Recognition of the sulfur carrier protein ThiS by an antibody Fv

A loop glutamate, flanked by a glycine and a phenylalanine, is the most distinctive residue of this site on ThiS, a sulfur carrier protein from Hyphomicrobiales. In the starting complex, both antibody domains meet it. All structures here are models, and whether an edit strengthens, weakens or maintains binding is calculated, not measured.

Target sequence: MALTVNGERRSLHARTPRELLAELELEGEFFAIAVNRRVITKARWNEAVLRDGDSVEIVTPRQGG

Starting Fv: VH: QVQLVQSGAEVKKPGASVKVSCKASGYKFSKKAIHWVRQAPGQRLEWMGDIAILLNQTGYNQKFKGRVTITRDTSASTAYMELSSLRSEDTAVYYCARSFSGSFDSWGQGTLVTVSS VL: DIVMTQSPLSLPVTPGEPASISCRSRQSVDDDDDDTYFAWYLQKPGQSPQLLIYKISNRFSGVPDRFSGSGSGTDFTLKISRVEAEDVGVYYCFQRTENTTTFGGGTKLEIK

This is the structural model for those sequences.
């Protein structure tokens, strides 16, 4: 399927946000994910469905010391 | 074998800036975030911030967010940390480290930055 | 900020004897939807830190099996079943959550 990830078009196989992080090899980091400008909570990362043409934003949340 | 090689020691005056480089080898640079950690003499390790290389996105310790800038040059497999408005309490060894399962598995050799008048 | 308090601050040990290092956080370091990112590092004299234990209890590659980690919530422990001379240095606990990344104050292990 074709997804736009952080403004770049990518041909990917992921069907969920969790699968997308794995396919992009972003393991061990903390992220927030929005699909079509709607935030997807971590509790829904295994259930939310990504569709062809979706716009996905993956961001690192700000951290404090 | 994974290696992170940092630029050499620096001596700076208060109010100046310093930019430390961290050149990575032995793995695909874009696959792992690079973190910056400092250690003042006799003090604990202190996390400064990171860069998710693939996404070119940074996170900063709020203590430093106004003074720290983390960047990368993918073609050179190099990350950079710049600390501005230096103070004497910024005298420390600065480390880069590679992300691994929420921890840091590879560390640079450290760069001593001395801030003195 | 999650303050991490280690005890003891200094740990003189006879070679061959066990050692135990405690790390306590003021707030839980658990995440409901992710692993708990709690680690132990050793900094030998004059060296960069090295990873010993990640995600509470996993030994990093090449770390001897005499090292073990355990704990949950706010209380974590690193154990060395039989201390060797090469184990000297400062041990740091470490936690990472979405909001904070912090190290403990360190425990200096010495051979007596």
């Amino acid at each position: 399927m074709a997804l736009t990830v952080n403004g770049e078009r990518r041909s990917l196989h992921a069907r969920t946000p969790r699968e997308l992080l794995a396919e992009l090899e972003l393991e061990g980091e903390f992220f927030a994910i929005a699909v079509n400008r709607r935030v997807i909570t971590k509790a829904r990362w295994n259930e939310a469905v990504l569709r062809d043409g979706d716009s996905v934003e993956i961001v690192t949340p700000r951290q404090g010391g | 074998q994974v290696q992170l090689v940092q630029s050499g020691a620096e001596v700076k005056k208060p109010g100046a800036s310093v930019k430390v480089s961290c050149k990575a080898s032995g793995y695909k640079f874009s696959k792992k975030a690079i973190h910056w950690v400092r250690q003042a003499p006799g003090q604990r390790l202190e996390w400064m911030g990171d860069i998710a290389i693939l996404l070119n996105q940074t996170g900063y310790n709020q203590k430093f967010k106004g003074r720290v800038t983390i960047t990368r040059d993918t073609s050179a497999s190099t990350a950079y940390m710049e600390l501005s408005s230096l103070r004497s309490e910024d005298t420390a060894v600065y480390y880069c480290a590679r992300s691994f399962s929420g921890s840091f598995d590879s560390w640079g050799q450290g760069t001593l930055v001395t801030v003195s008048s | 900020d999650i303050v991490m308090t280690q005890s003891p601050l200094s740990l003189p040990v006879t070679p061959g004897e066990p050692a135990s290092i405690s790390c306590r956080s003021r707030q839980s370091v658990d995440d409901d939807d992710d692993d708990t990112y709690f680690a132990w590092y050793l900094q030998k004299p004059g060296q960069s830190p090295q990873l010993l234990i990640y995600k509470i209890s996993n030994r990093f590659s090449g770390v001897p099996d005499r090292f073990s980690g355990s704990g949950s919530g706010t209380d974590f422990t690193l154990k060395i079943s039989r201390v060797e001379a090469e184990d000297v240095g400062v041990y740091y606990c470490f936690q990472r959550t979405e909001n904070t990344t912090t190290f403990g104050g360190g425990t200096k292990l010495e051979i007596k």

Numbering runs sequentially along each chain. Antibody residues are marked VH or VL, and unmarked residues belong to ThiS. The glutamate, E29, initially forms a salt bridge with VL R96 and a hydrogen bond with VH S99. Nearby, VH L55 rests against L26, F31 and I58, while VL aspartates pair with R18 and K42. Each mutant is built from, and compared with, the best design so far.

The edit VH A33L, in CDR-H1, leaves predicted affinity essentially unchanged. Leucine lies against E29 as alanine did. New contacts elsewhere, including VH L54 with R10, may offset losses such as the hydrogen bond from VH S99 to E29. The starting design stays.

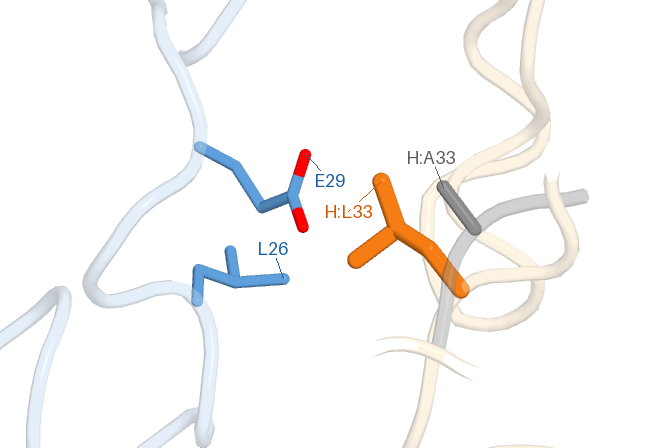
VH A33L beside L26 and E29, with the old side chain gray, the new one orange and target residues blue. Dashes in these pictures mark polar contacts in a single prediction; some don't hold up in repeat predictions, and the text doesn't count them.

Combining VH A33N with VL Y37E, in CDR-L1, is expected to reduce affinity. The original residues touch E29 and F30, respectively, but the mutant cannot be placed reliably. Exchanging an aromatic partner of F30 for a carboxylate near an acidic loop is a plausible cost. Neither edit is kept.

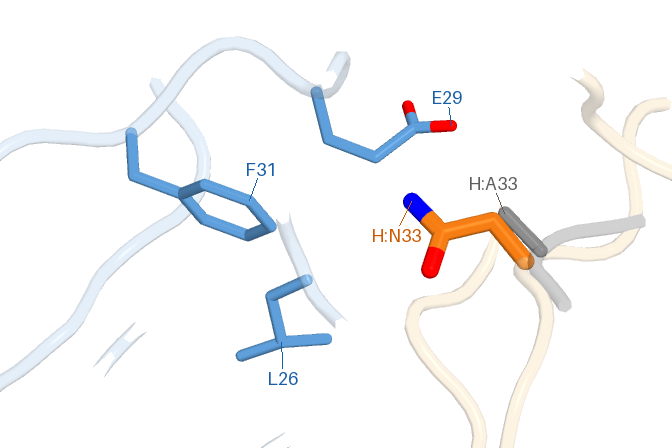
VH A33N with L26, E29 and F31.

With VH K32P and VH A33L together, the modelled interaction gets stronger. The lysine had no stable partner, and proline only grazes E25. VH L33 now reaches L26 as well as E29, and VH K31 trades its salt bridge to E25 for a hydrogen bond to the E23 backbone. Since the leucine alone was neutral, proline appears to matter, perhaps by shaping CDR-H1. Both edits carry forward.

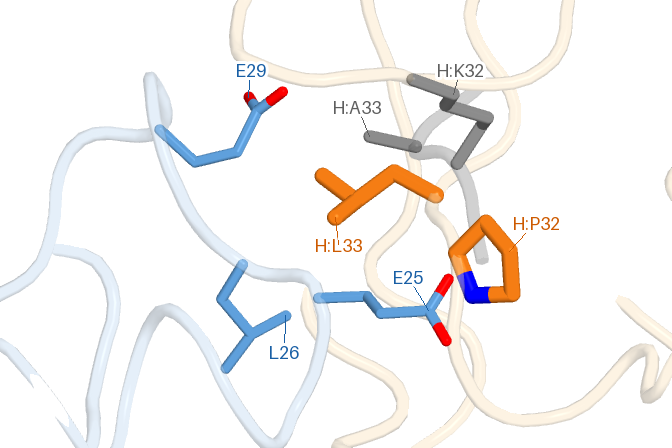
VH K32P and VH A33L near E25, L26 and E29.

For the mutant carrying VH K31L and VL R96K, predicted affinity increases. VH L31 gives up the bond to E23 but lies against both L24 and E25. In CDR-L3, VL K96 preserves what arginine supplied: a salt bridge to E29, a hydrogen bond to the G28 backbone and contact with F30. The added nonpolar contact may explain the gain, though the edits are not tested separately. Both are retained.

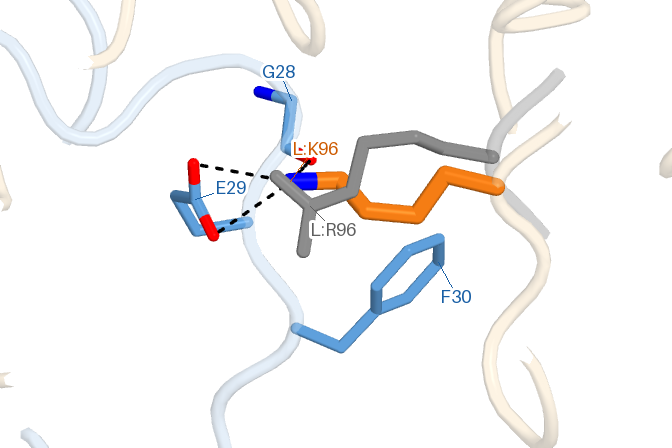
VL R96K with G28, E29 and F30.

VH L55Y and VH G59N, both in CDR-H2, are expected to reduce affinity sharply. Before the edits, the leucine contacts N6 and I58 and the glycine skims Q63. The mutant has no dependable modelled arrangement, so contacts cannot explain the loss, and it is dropped.

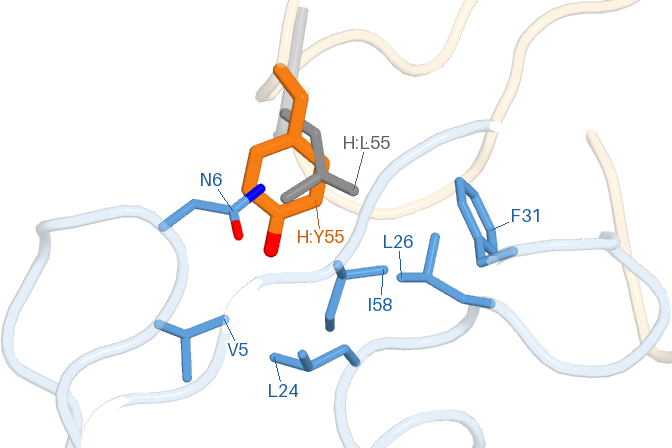
VH L55Y amid V5, N6, L24, L26, F31 and I58.

Pairing VH G59E with VH S99K, in CDR-H3, makes the modelled interaction much weaker. Both original residues make only marginal contact. The lysine adds hydrogen bonds to the E25 and E27 backbones, and the glutamate pairs with R62 but also approaches E29. That repulsion, and the lost bond between VL K96 and G28, may outweigh the additions. The pair is discarded.

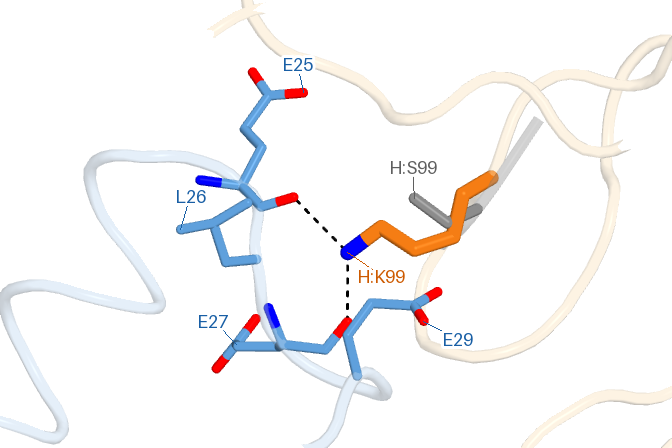
VH S99K beside E25, L26, E27 and E29.

When VH L33F accompanies VL D33Q, predicted affinity decreases. Phenylalanine extends beyond E29 to L26 and F31, while glutamine keeps the aspartate's contacts with R18, K42 and A43. The contacts do not account for the decline, although removing a negative charge near two basic residues could contribute. Neither edit is adopted.

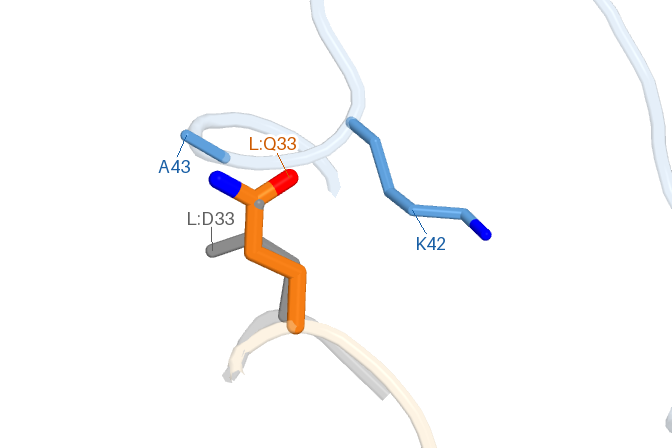
VL D33Q next to K42 and A43.

The combination of VH L55W and VH S99G is expected to enhance affinity. Where leucine reached N6 and I58, tryptophan also covers L24, L26 and F31, a hydrophobic patch that seems well matched to its broad ring. Glycine hardly meets E29, but nearby VH S101 gains a hydrogen bond to E27. Either edit may contribute, and this mutant becomes the best design so far.

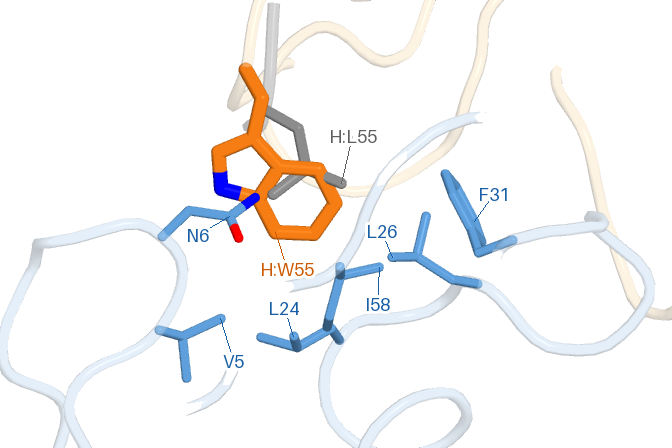
VH L55W with V5, N6, L24, L26, F31 and I58.

With VH G102A in CDR-H3 and VL K55R in CDR-L2, predicted affinity falls steeply. The glycine formed a backbone-to-backbone hydrogen bond with E27, and the lysine a salt bridge to it. Alanine instead touches G28, arginine finds no lasting partner, and VH S101 also releases E27. Losing three links to one residue probably explains why such conservative edits fare poorly. Both are left behind.

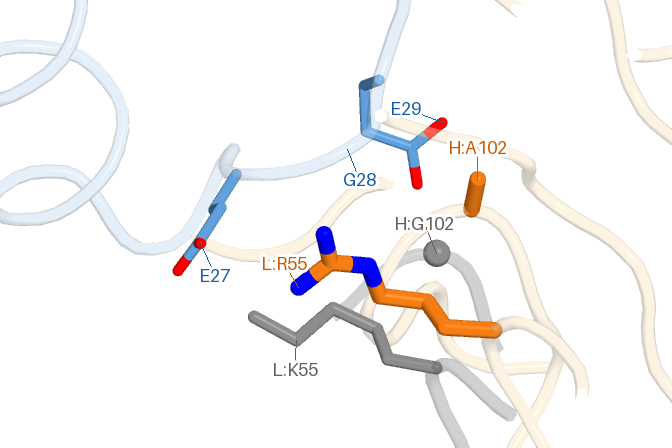
VH G102A and VL K55R around E27, G28 and E29.

VH A52W with VH W55L, which relocates the tryptophan within CDR-H2, weakens the modelled interaction. Alanine scarcely reached F31, whereas VH W52 contacts L26, F31 and I58. VH L55 keeps only N6. Much of the same patch is covered, suggesting that the ring's angle of approach matters too. The tryptophan stays at VH 55.

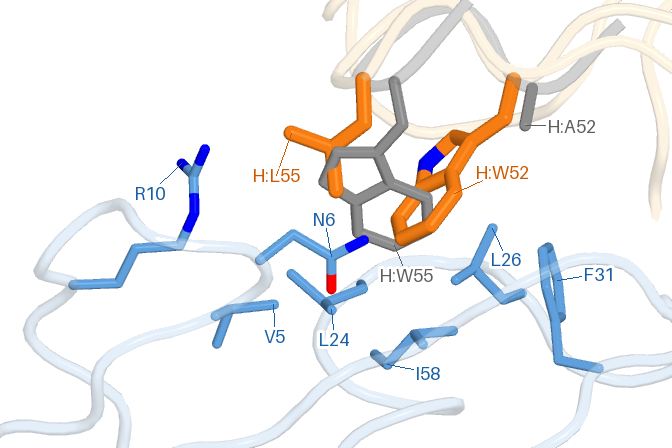
VH A52W and VH W55L facing V5, N6, R10, L24, L26, F31 and I58.

The edit VH Q57Y, also in CDR-H2, is expected to enhance affinity. Glutamine made hydrogen bonds to I58 and T60. Tyrosine keeps the bond to the I58 backbone and lays its ring against V59 and T60. This strand edge apparently rewards a side chain that combines a polar tip with a flat surface. The edit carries forward.

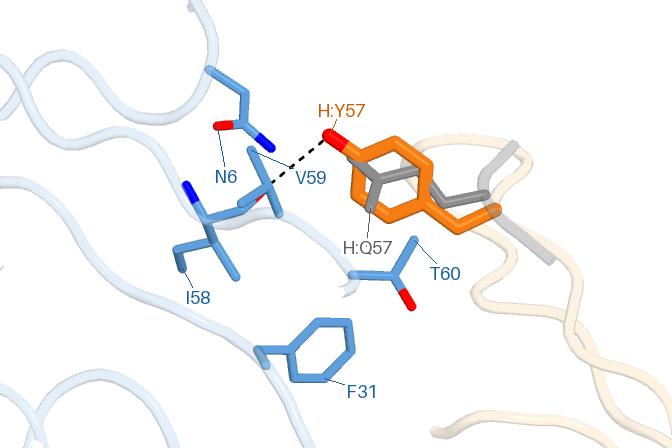
VH Q57Y with N6, F31, I58, V59 and T60.

For VL D34Y together with VL K96G, predicted affinity decreases greatly. Tyrosine contacts F30, K42 and W45 but forfeits the aspartate's salt bridges to R18 and K42. Glycine loses the lysine's links to G28 and E29 and only brushes F30. Aromatic contact seems a poor substitute for these charge pairs, even with a new one between VL E98 and K42. The mutant is set aside.

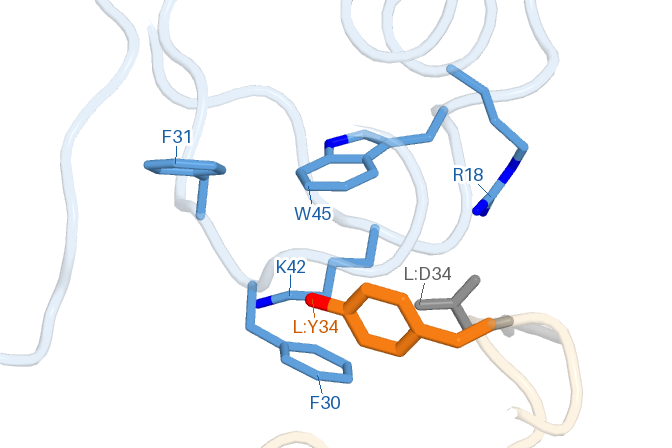
VL D34Y among R18, F30, F31, K42 and W45.

VL D34E combined with VL T97L, in CDR-L3, leaves the modelled interaction far weaker. Glutamate keeps the charge but neither salt bridge, and leucine loses the threonine's faint contact with F30. VH Y57 also loses its bond to I58, suggesting a wider shift. Side-chain length may matter at VL 34, though the leucine could be responsible. Neither edit is kept.

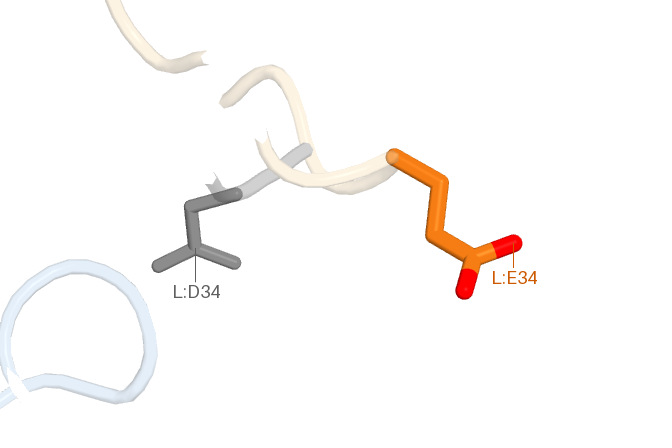
VL D34E, with the previous binder overlaid on the new pose and no target residue near enough to draw.

Introducing VH L54I and VH Y57A is expected to reduce affinity substantially. Isoleucine, like leucine, only skirts R10. Alanine abandons the I58 hydrogen bond and V59, keeping just a trace of contact with T60. Removal of the tyrosine is the likelier cause, and the mutant is not retained.

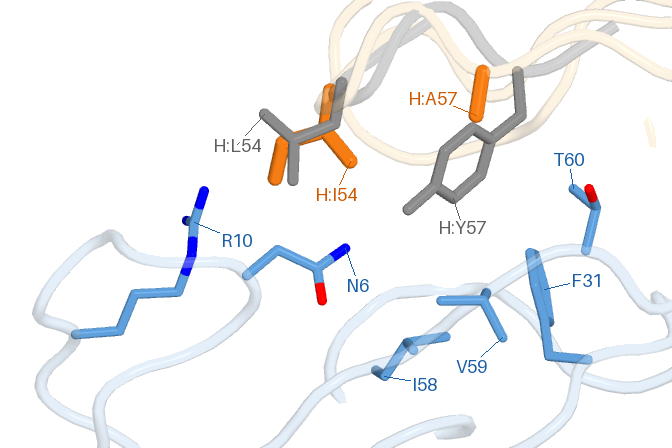
VH L54I and VH Y57A with N6, R10, F31, I58, V59 and T60.

With VH L31I, predicted affinity decreases. Both isomers contact L24 and E25, so the partners offer no explanation. Isoleucine branches closer to the backbone and may fit less comfortably. Leucine stays.

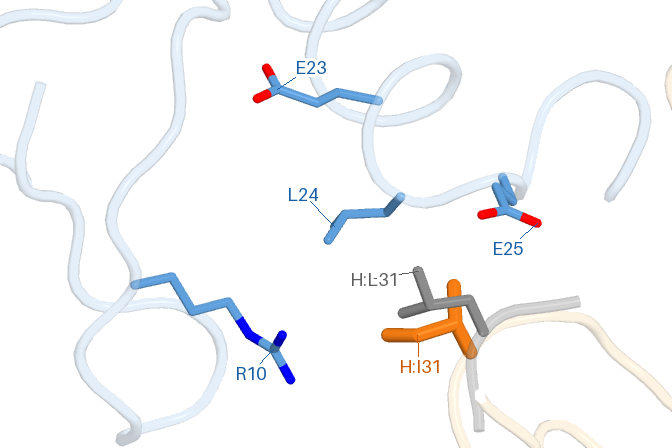
VH L31I near R10, E23, L24 and E25.

The best design overall carries VH K31L, K32P, A33L, L55W, Q57Y and S99G, together with VL R96K. Its interface is modelled with confidence, and its predicted affinity is far above that of the start.

Final Fv: VH: QVQLVQSGAEVKKPGASVKVSCKASGYKFSLPLIHWVRQAPGQRLEWMGDIAILWNYTGYNQKFKGRVTITRDTSASTAYMELSSLRSEDTAVYYCARGFSGSFDSWGQGTLVTVSS VL: DIVMTQSPLSLPVTPGEPASISCRSRQSVDDDDDDTYFAWYLQKPGQSPQLLIYKISNRFSGVPDRFSGSGSGTDFTLKISRVEAEDVGVYYCFQKTENTTTFGGGTKLEIK

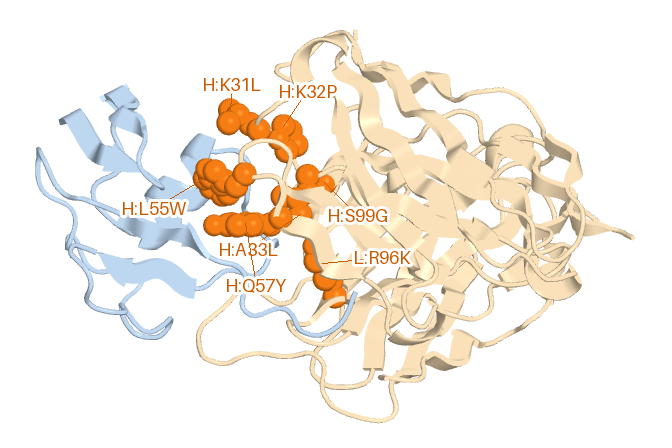
The final complex, with ThiS pale blue, the Fv pale orange and side chains that differ from the start as orange spheres.

The predictions favor nonpolar coverage around a precisely held acidic loop. They prefer leucine at VH 31 against L24 and E25, proline and leucine at VH 32 and 33, tryptophan at VH 55 over L26, F31 and I58, and tyrosine at VH 57 along the strand edge. In the best model, E27 is held by VH S101, VH G102 and VL K55, and E29 by VH H35 and VL K96. VL Y37 covers F30, and the short carboxylate of VL D34 pairs with R18 and K42.

The models argue against β-branching at VH 31 and, on evidence from paired edits only, against enlarging VH G59 or VH G102, truncating VH Y57, adding acidic groups near E29 or disturbing the salt bridges of VL D34, K55 and K96. At this site, neither extra contacts nor a conserved charge is enough to preserve predicted affinity.